Designing a nanobody against a DUF2007 domain-containing protein

The target is a DUF2007 domain-containing protein from an Acidobacteriota bacterium.

Target sequence: MVNPEMTPILKTNDQGLLAVIESVLKGAEIPYFIRGAEAASLMPVNATIVVPAQFADAAKALLKETQEVHKSAES

Starting nanobody (VHH), numbered sequentially along the chain: QVQLVESGGGLVQAGGSLRLACIASGRTFSIAIMAWFRQAPGKEREFVAAITWRRGLTYYGESVKGRFTISRDNAKNTVYLQMNRLKPEDTAVYFCAAYAELDTGSDIVELESFWGQGTQVTVSS

Predicted structure:
């Protein structure tokens, strides 16, 4: 049965970013899996990082640290 | 639209120290994470260290934990890598990377990557 317990939090085809995200999630002790890395294709494959649903918000917050926010200025 | 310029590389003897800097310019307000990578001849690019922009949380690759320290100066849009107790195995081109948040209408995070040109670090025995 598909279980919402594993929630996609990030997609990328950048191998460097995958390494960063793995370090971030391991350091925060958040379990994760990488989907797409198991493809047998020789073509580039977009990777999707999934985490248990109870960790999804915490994981996303670690990855969206830009908050010098420019919402009101947009430019 | 982010440009990264690394500096501080050079030749140093084993046991020595070196400090790299990476200055970001352009549309830097969207940067969420900055990181250092390295690549030695004949090897794959290896993650070294990362720092989150707002809170300054730091993360390290296993081979450098305890010897390298990443830090930042948000006012200068600059990230540093302090490298202590250098070993010949640390010889590589060191690259700065920035990961900027893309506008996502979805719950899934996407980050755009930007790379510097690299700076050579050579550790002699």
């Amino acid at each position: 049965m598909v279980n919402p317990e594993m929630t996609p939090i990030l997609k990328t085809n950048d191998q460097g970013l995958l390494a960063v995200i793995e370090s971030v999630l391991k350091g925060a002790e958040i379990p994760y899996f990488i989907r797409g890395a198991e493809a047998a294709s020789l073509m580039p494959v977009n990777a999707t990082i999934v985490v248990p649903a109870q960790f999804a918000d915490a994981a996303k917050a670690l990855l969206k640290e830009t908050q010098e926010v420019h919402k009101s200025a947009e430019s | 639209q982010v440009q990264l310029v690394e500096s501080g590389g050079g030749l140093v003897q084993a046991g020595g120290s070196l400090r790299l800097a990476c200055i970001a310019s352009g549309r830097t307000f969207s940067i969420a994470i900055m990181a250092w990578f390295r690549q030695a001849p004949g090897k794959e690019r290896e993650f070294v260290a990362a720092i989150t922009w707002r809170r300054g949380l730091t993360y390290y690759g296993e081979s450098v934990k305890g010897r390298f320290t990443i830090s930042r100066d948000n006012a200068k849009n600059t990230v540093y890598l302090q490298m202590n107790r250098l070993k010949p195995e640390d010889t590589a081109v060191y690259f700065c990377a920035a990961y900027a948040e893309l506008d996502t209408g979805s719950d899934i995070v996407e980050l755009e990557s930007f790379w510097g040109q690299g700076t050579q670090v050579t550790v002699s025995s």

All structures, and every judgment of whether binding rises, falls or holds, are computed rather than measured.

1. Problem: True or false: compared with the starting design, I31->P + I33->L + R54->Y + Y59->K changes predicted binding very little. Solution: False; predicted binding deteriorates sharply, and no reliable pose emerges. In the binder's CDR1, I31 grazes target T66 and I33 packs against target V20 and L63. In CDR2, R54 hydrogen-bonds to target E65 through the backbone, and Y59 rests on target S23, V24 and G27. Any of these edits could be responsible. The starting design remains the current lead.

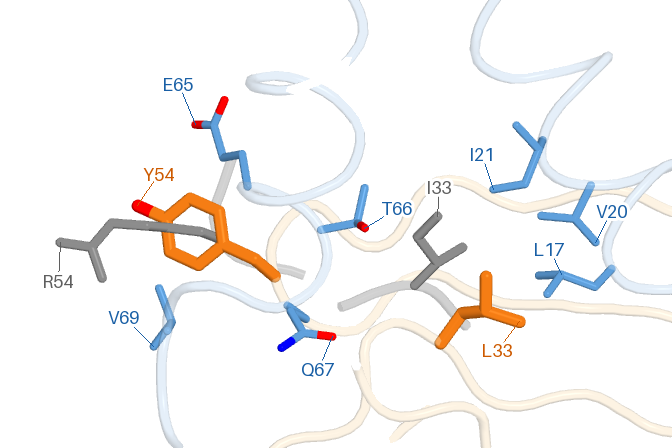
R54->Y and I33->L near target V20, E65 and T66, with old side chains gray, new ones orange and target residues blue. Only one of the repeated predictions is pictured each time, with dashes for its possible hydrogen bonds; the text follows the consensus of the predictions, so the two can differ.

2. Problem: Explain what A100->V + E101->R + E110->G, all in CDR3, does to modelled binding. Solution: It enhances predicted binding, and this mutant becomes the current lead. Binder E101 loses its salt bridge to target K64; the arginine packs against target K64 and T66 despite the nearby like charge. Binder V100 and G110 make no lasting contact. Binder I108 gains packing on target I9, while CDR2 loses hydrogen bonds to target E65. These contacts do not readily explain the gain.

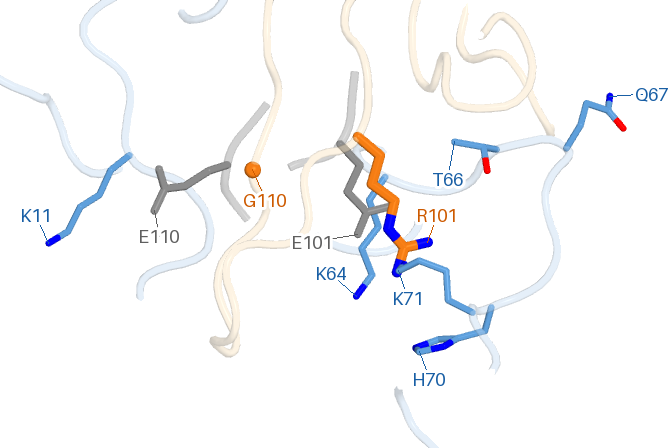
E101->R and E110->G near target K11, K64 and T66.

3. Problem: With Y59->H + Y99->K + R101->Q, is the binder predicted to become less sticky toward the target? Solution: Yes, far less sticky in the prediction, with no dependable pose, so the current lead stays. Binder Y99, in CDR3, packs against target L17 and V20 and hydrogen-bonds to the L17 backbone. Lysine would put a charge on that greasy helix surface, a plausible liability, although binder positions 59 and 101 change too.

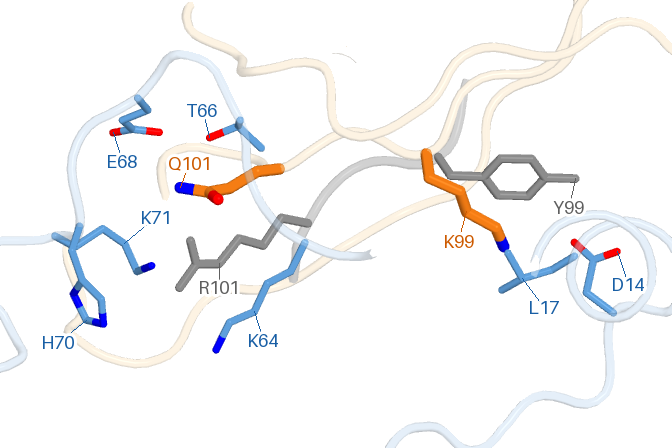
Y99->K and R101->Q overlaid on the earlier pose, near target L17, K64 and T66.

4. Problem: Relative to the current lead, would Y99->F + R101->F + L111->Y be expected to raise or lower binding? Solution: Lower it, most likely by a lot, so the edits are dropped. The pose shifts. Binder F99 still covers target L17 and V20, but F101 leaves target K64 and T66 for L17. Also in CDR3, Y111 gives up the leucine's contact with target L10 and hydrogen-bonds to target T12. Crowding aromatic rings around target L17 may displace the binder, whose CDR1 loses contact with target L63 and K64.

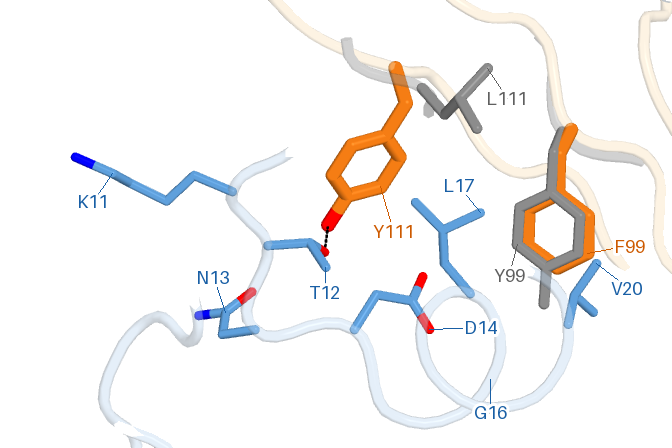
L111->Y and Y99->F near target T12, L17 and V20.

5. Problem: Should R101->Q + D103->L + D107->Q + V109->Y be considered a predicted downgrade from the current lead? Solution: Yes, a large predicted downgrade, and it is discarded. In CDR3, binder V109 pairs backbones with target strand residue I9 and packs against target L10, K60 and K64, whereas tyrosine only brushes target K11. The ring is probably too bulky there. Binder Q107 also loses a backbone hydrogen bond to target K60, Q101 keeps only target T66, and L103 makes no steady contact.

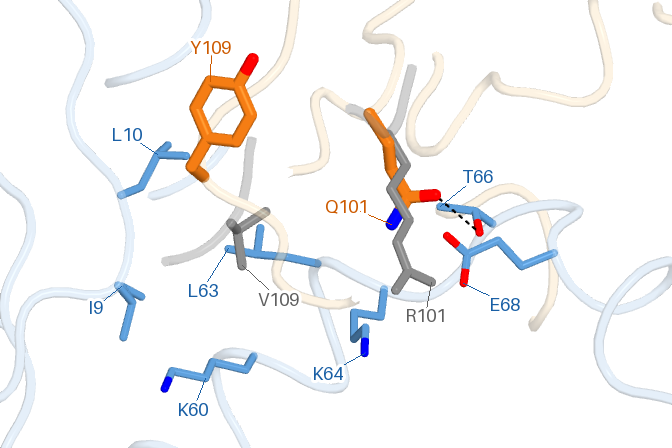
R101->Q and V109->Y near target I9, L10, K60 and K64.

6. Problem: True or false: Y59->V + Y99->P + D103->V would cost the binder some predicted binding. Solution: True; much predicted binding is lost, no pose is trustworthy, and the current lead stands. Binder D103 has no steady contact to lose, so the tyrosines are the likelier explanation. Valine and proline lack the broad rings that binder Y59 lays on target S23 and V24, and Y99 on target L17 and V20.

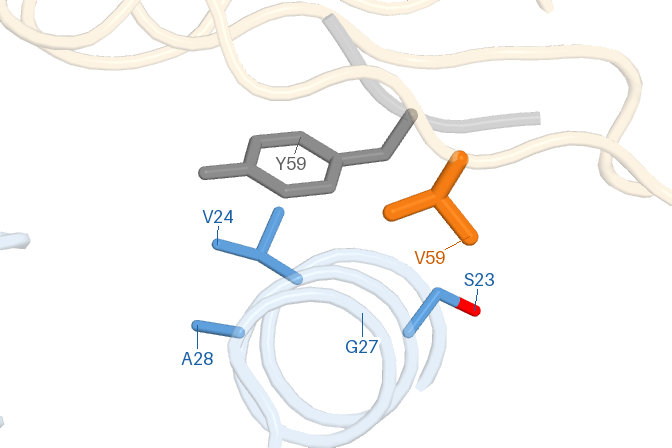
Y59->V near target S23, V24 and G27.

7. Problem: True or false: compared with the current lead, Y59->W + D103->S + S113->D changes modelled binding very little. Solution: False; modelled binding deteriorates greatly, without a credible pose, and the mutant is set aside. Binder S113, in CDR3, hydrogen-bonds to target D14, which an aspartate would probably repel. Tryptophan may also be too large where binder Y59 meets target G27. Neither effect is isolated.

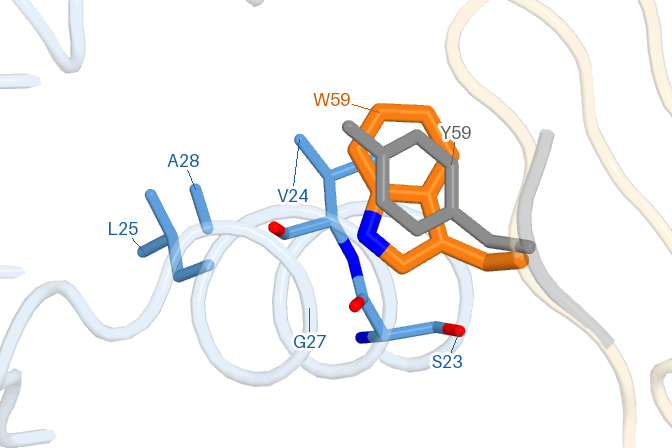
Y59->W overlaid on the earlier pose, near target S23, V24 and G27.

8. Problem: Explain what S30->T + I33->L + R54->S + I108->A does to predicted binding. Solution: It impairs predicted binding, so the current lead is kept. Binder I108, in CDR3, spans target P8 through K11; alanine, presumably too small to cover that stretch, only grazes target Q67. In the shifted pose, binder L33 keeps target V20 but trades L63 for T66, and S54 moves from target E65 and T66 to E68. Binder position 30 remains peripheral.

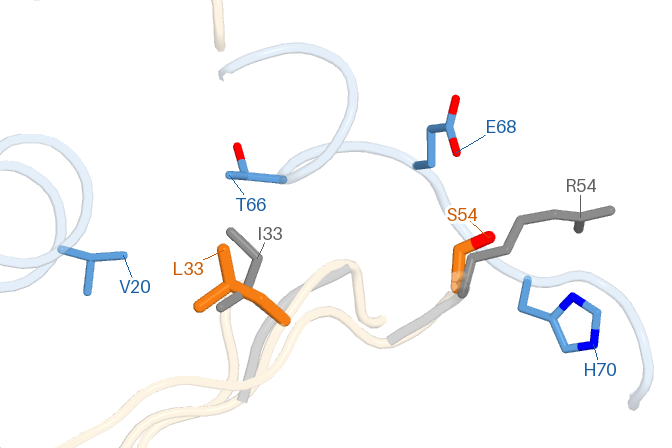
R54->S and I33->L near target V20, T66 and E68, with the old binder overlaid on the new pose.

9. Problem: With F29->H + Y99->F + L102->R + G105->S, is the binder expected to become less sticky? Solution: No, it is predicted to become stickier, and this mutant becomes the current lead. Binder F99 gives up the tyrosine's hydrogen bond but packs against target G16, L17 and V20, suggesting that the ring matters more than the hydroxyl. Binder H29, in CDR1, loses contact with target E68, and R102 and S105 make no steady contact. Binder R55 gains contacts with target E65, and V109 with target L63. Y99->F also appears in mutant 4, so it cannot claim the credit alone.

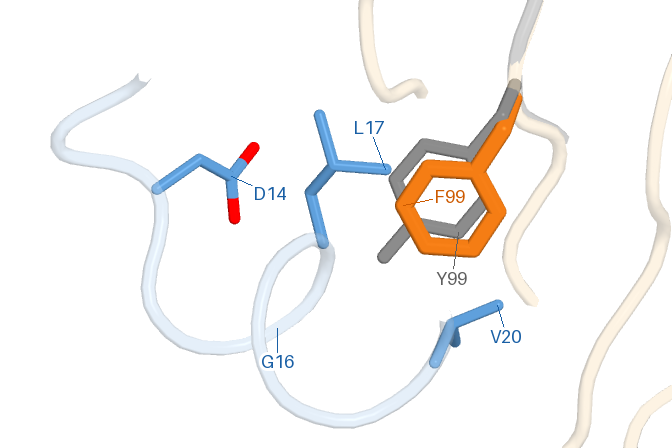
Y99->F near target G16, L17 and V20.

10. Problem: Relative to the current lead, would W53->R + R101->S + I108->D be expected to raise or lower binding? Solution: Lower it, most likely, so none of these edits is kept. Binder D108 loses the isoleucine's packing along target P8 through K11; a short, charged side chain probably suits this largely nonpolar strand poorly. The pose shifts, binder S101 loses target K64, and R53, in CDR2, loses the tryptophan's faint contact with target E65.

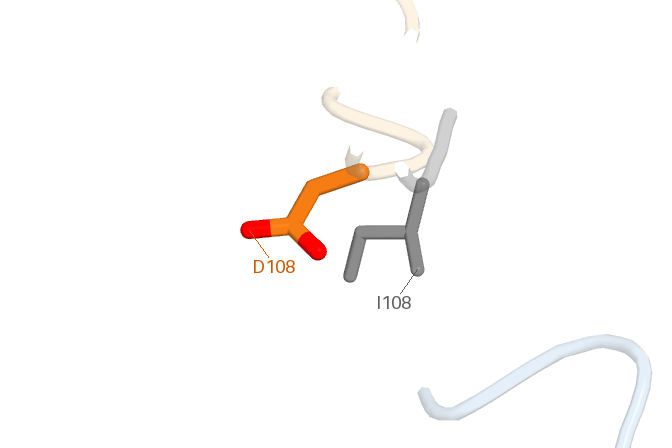
I108->D with the old binder overlaid on the new pose, and no target residue close enough to draw.

11. Problem: Should H29->Q + I31->L + W53->L be considered a predicted downgrade from the current lead? Solution: Yes, a predicted downgrade, and it is not carried forward. Binder position 29 stays out of contact, L31 brushes target V69 and H70, and L53 brushes H70 instead of E65. Binder R55 loses a backbone hydrogen bond to target E65, but these small changes offer no clear explanation.

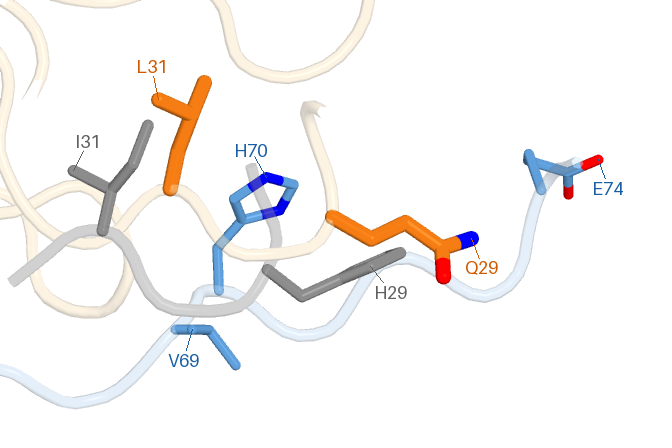
H29->Q and I31->L near target V69 and H70.

12. Problem: True or false: I31->D + I33->A + D107->E would cost the binder some predicted binding. Solution: True; the predicted loss is large, no convincing pose is found, and the current lead stays. Binder I33 packs against target V20, and alanine would probably leave a gap there. Binder D31 adds a charge where there is no steady contact, while E107 might disturb the backbone hydrogen bond to target K60.

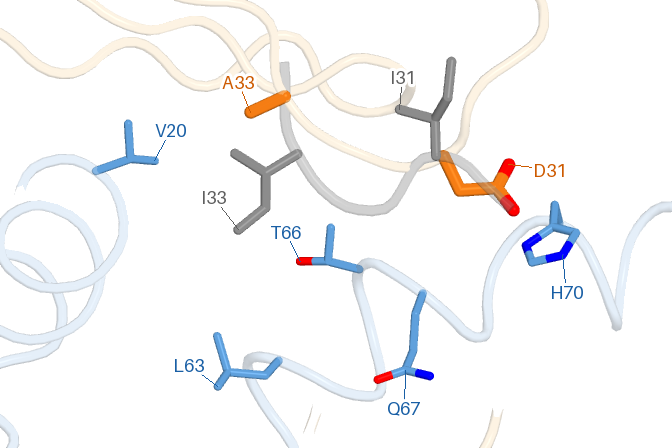
I33->A and I31->D near target V20, L63 and T66.

13. Problem: True or false: compared with the current lead, H29->S + I108->D + L111->I changes predicted binding very little. Solution: False; predicted binding deteriorates, and the mutant is dropped. The pose shifts, and binder D108 again makes no steady contact. Binder I111 keeps target L17 but loses L10, while S29 only skims target V69 through K71. As in mutant 10, lost nonpolar packing on the target strand is a plausible cause.

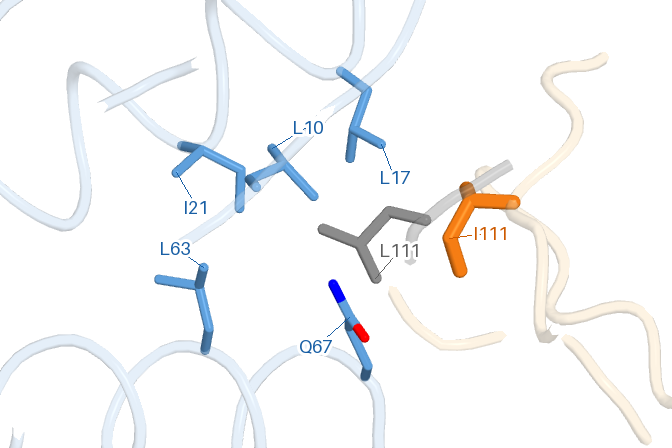
L111->I near target L10 and L17.

14. Problem: Explain what W53->L + L57->N + D103->S does to modelled binding. Solution: It enhances predicted binding, and this mutant becomes the current lead. The edited residues do little directly: in CDR2, binder L53 grazes target H70 and N57 loses a faint contact with target L62, while S103 makes no steady contact. The pose shifts, bringing binder A32 onto target Q67, I33 onto T66 and R54 onto V69, at the expense of some contacts with target E65 and G27. Similar shifts occur in mutants 10 and 13, so the shift alone does not explain the gain.

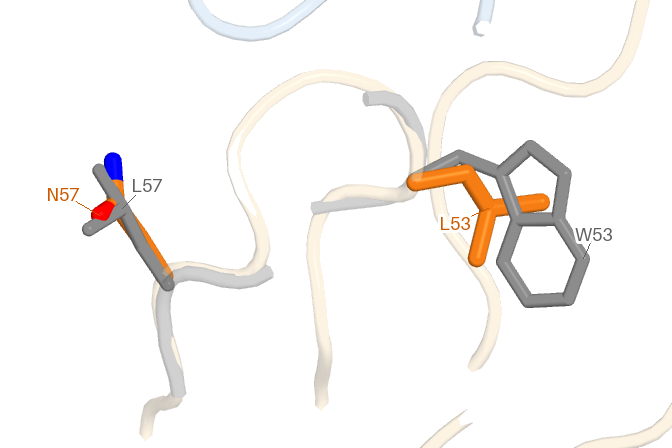
W53->L and L57->N with the old binder overlaid on the new pose, and no target residue close enough to draw.

15. Problem: With H29->F + V109->P + L111->Y, is the binder predicted to become less sticky? Solution: Yes, much less sticky in the model, so the current lead is retained. Binder V109 packs among target L10, L17 and L63, whereas proline makes only glancing contacts. Its rigid backbone may distort CDR3, since neighboring I108 loses contacts with target I9, K60 and Q67. Binder positions 29 and 111 keep their partners.

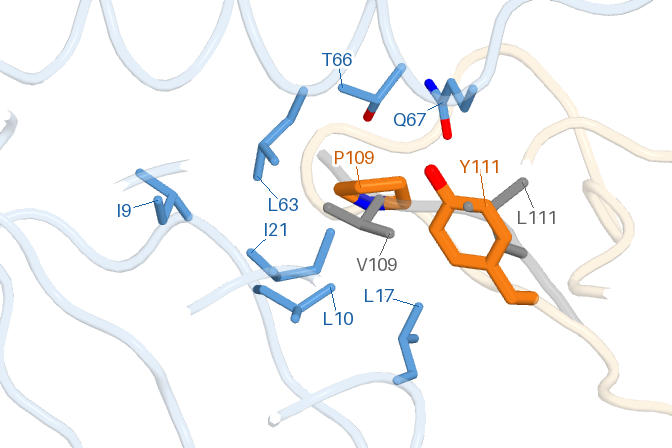
V109->P and L111->Y near target L10, L17, L63 and Q67.

16. Problem: Relative to the current lead, would A32->Y + I33->T + T52->D + R101->P be expected to raise or lower binding? Solution: Lower it, most likely severely; no reliable pose emerges, and the edits are discarded. Binder A32 sits against target Q67, I33 against V20 and T66, and T52, in CDR2, against T66. Added bulk, polarity and charge could each disrupt this packing, and proline at binder position 101 may constrain CDR3.

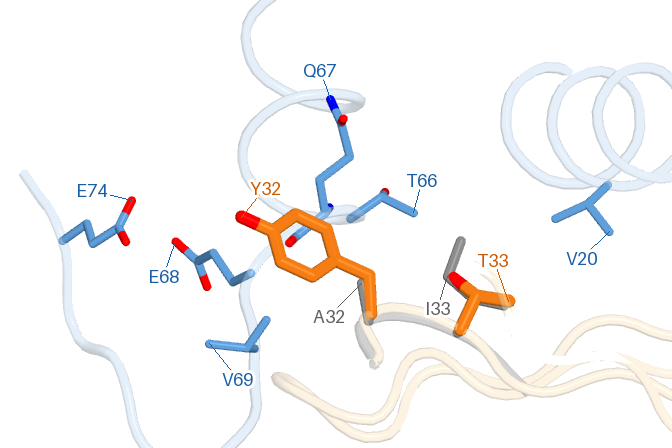
A32->Y and I33->T overlaid on the earlier pose, near target V20, T66 and Q67.

The best design is mutant 14, which also carries the edits of mutants 2 and 9. Its modelled interface is confident, and it is predicted to bind far better than the starting design.

Final sequence: QVQLVESGGGLVQAGGSLRLACIASGRTHSIAIMAWFRQAPGKEREFVAAITLRRGNTYYGESVKGRFTISRDNAKNTVYLQMNRLKPEDTAVYFCAAFVRRSTSSDIVGLESFWGQGTQVTVSS

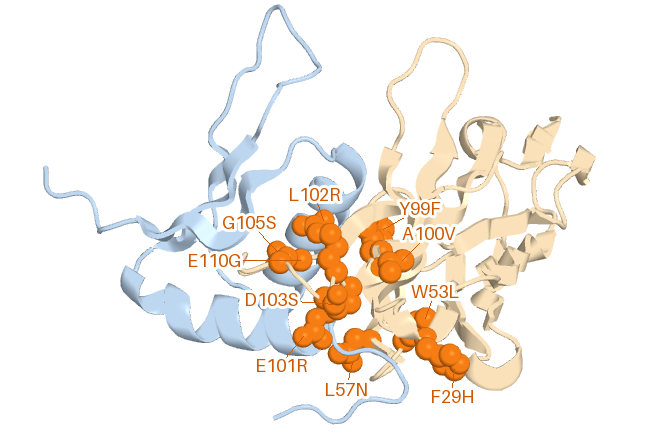
The whole final complex, with the target pale blue, the binder pale orange and side chains that differ from the start as orange spheres.

The predictions favor nonpolar coverage of the target helix from G16 to V24, supplied by binder I33, framework F37 and F47, and aromatic rings at Y59 and F99. They also favor aliphatic side chains at binder I108, V109 and L111, which together cover target I9, L10, L17 and L63. Compact binder A32 and T52 fit against target Q67 and T66. At the edges, binder S113 hydrogen-bonds to target D14, N74 to target H70, and R55 forms salt bridges with target E65 and E68.

The predictions disfavor shrinking binder I33 or I108, replacing Y59, charge at 99 or 108, proline at 99 or 109, tyrosine at 109 or 111, and an acid facing target D14. Every mutant that replaces binder R101 also fares worse, for no clear reason. Because edits always come in groups, these preferences are inferences about individual positions.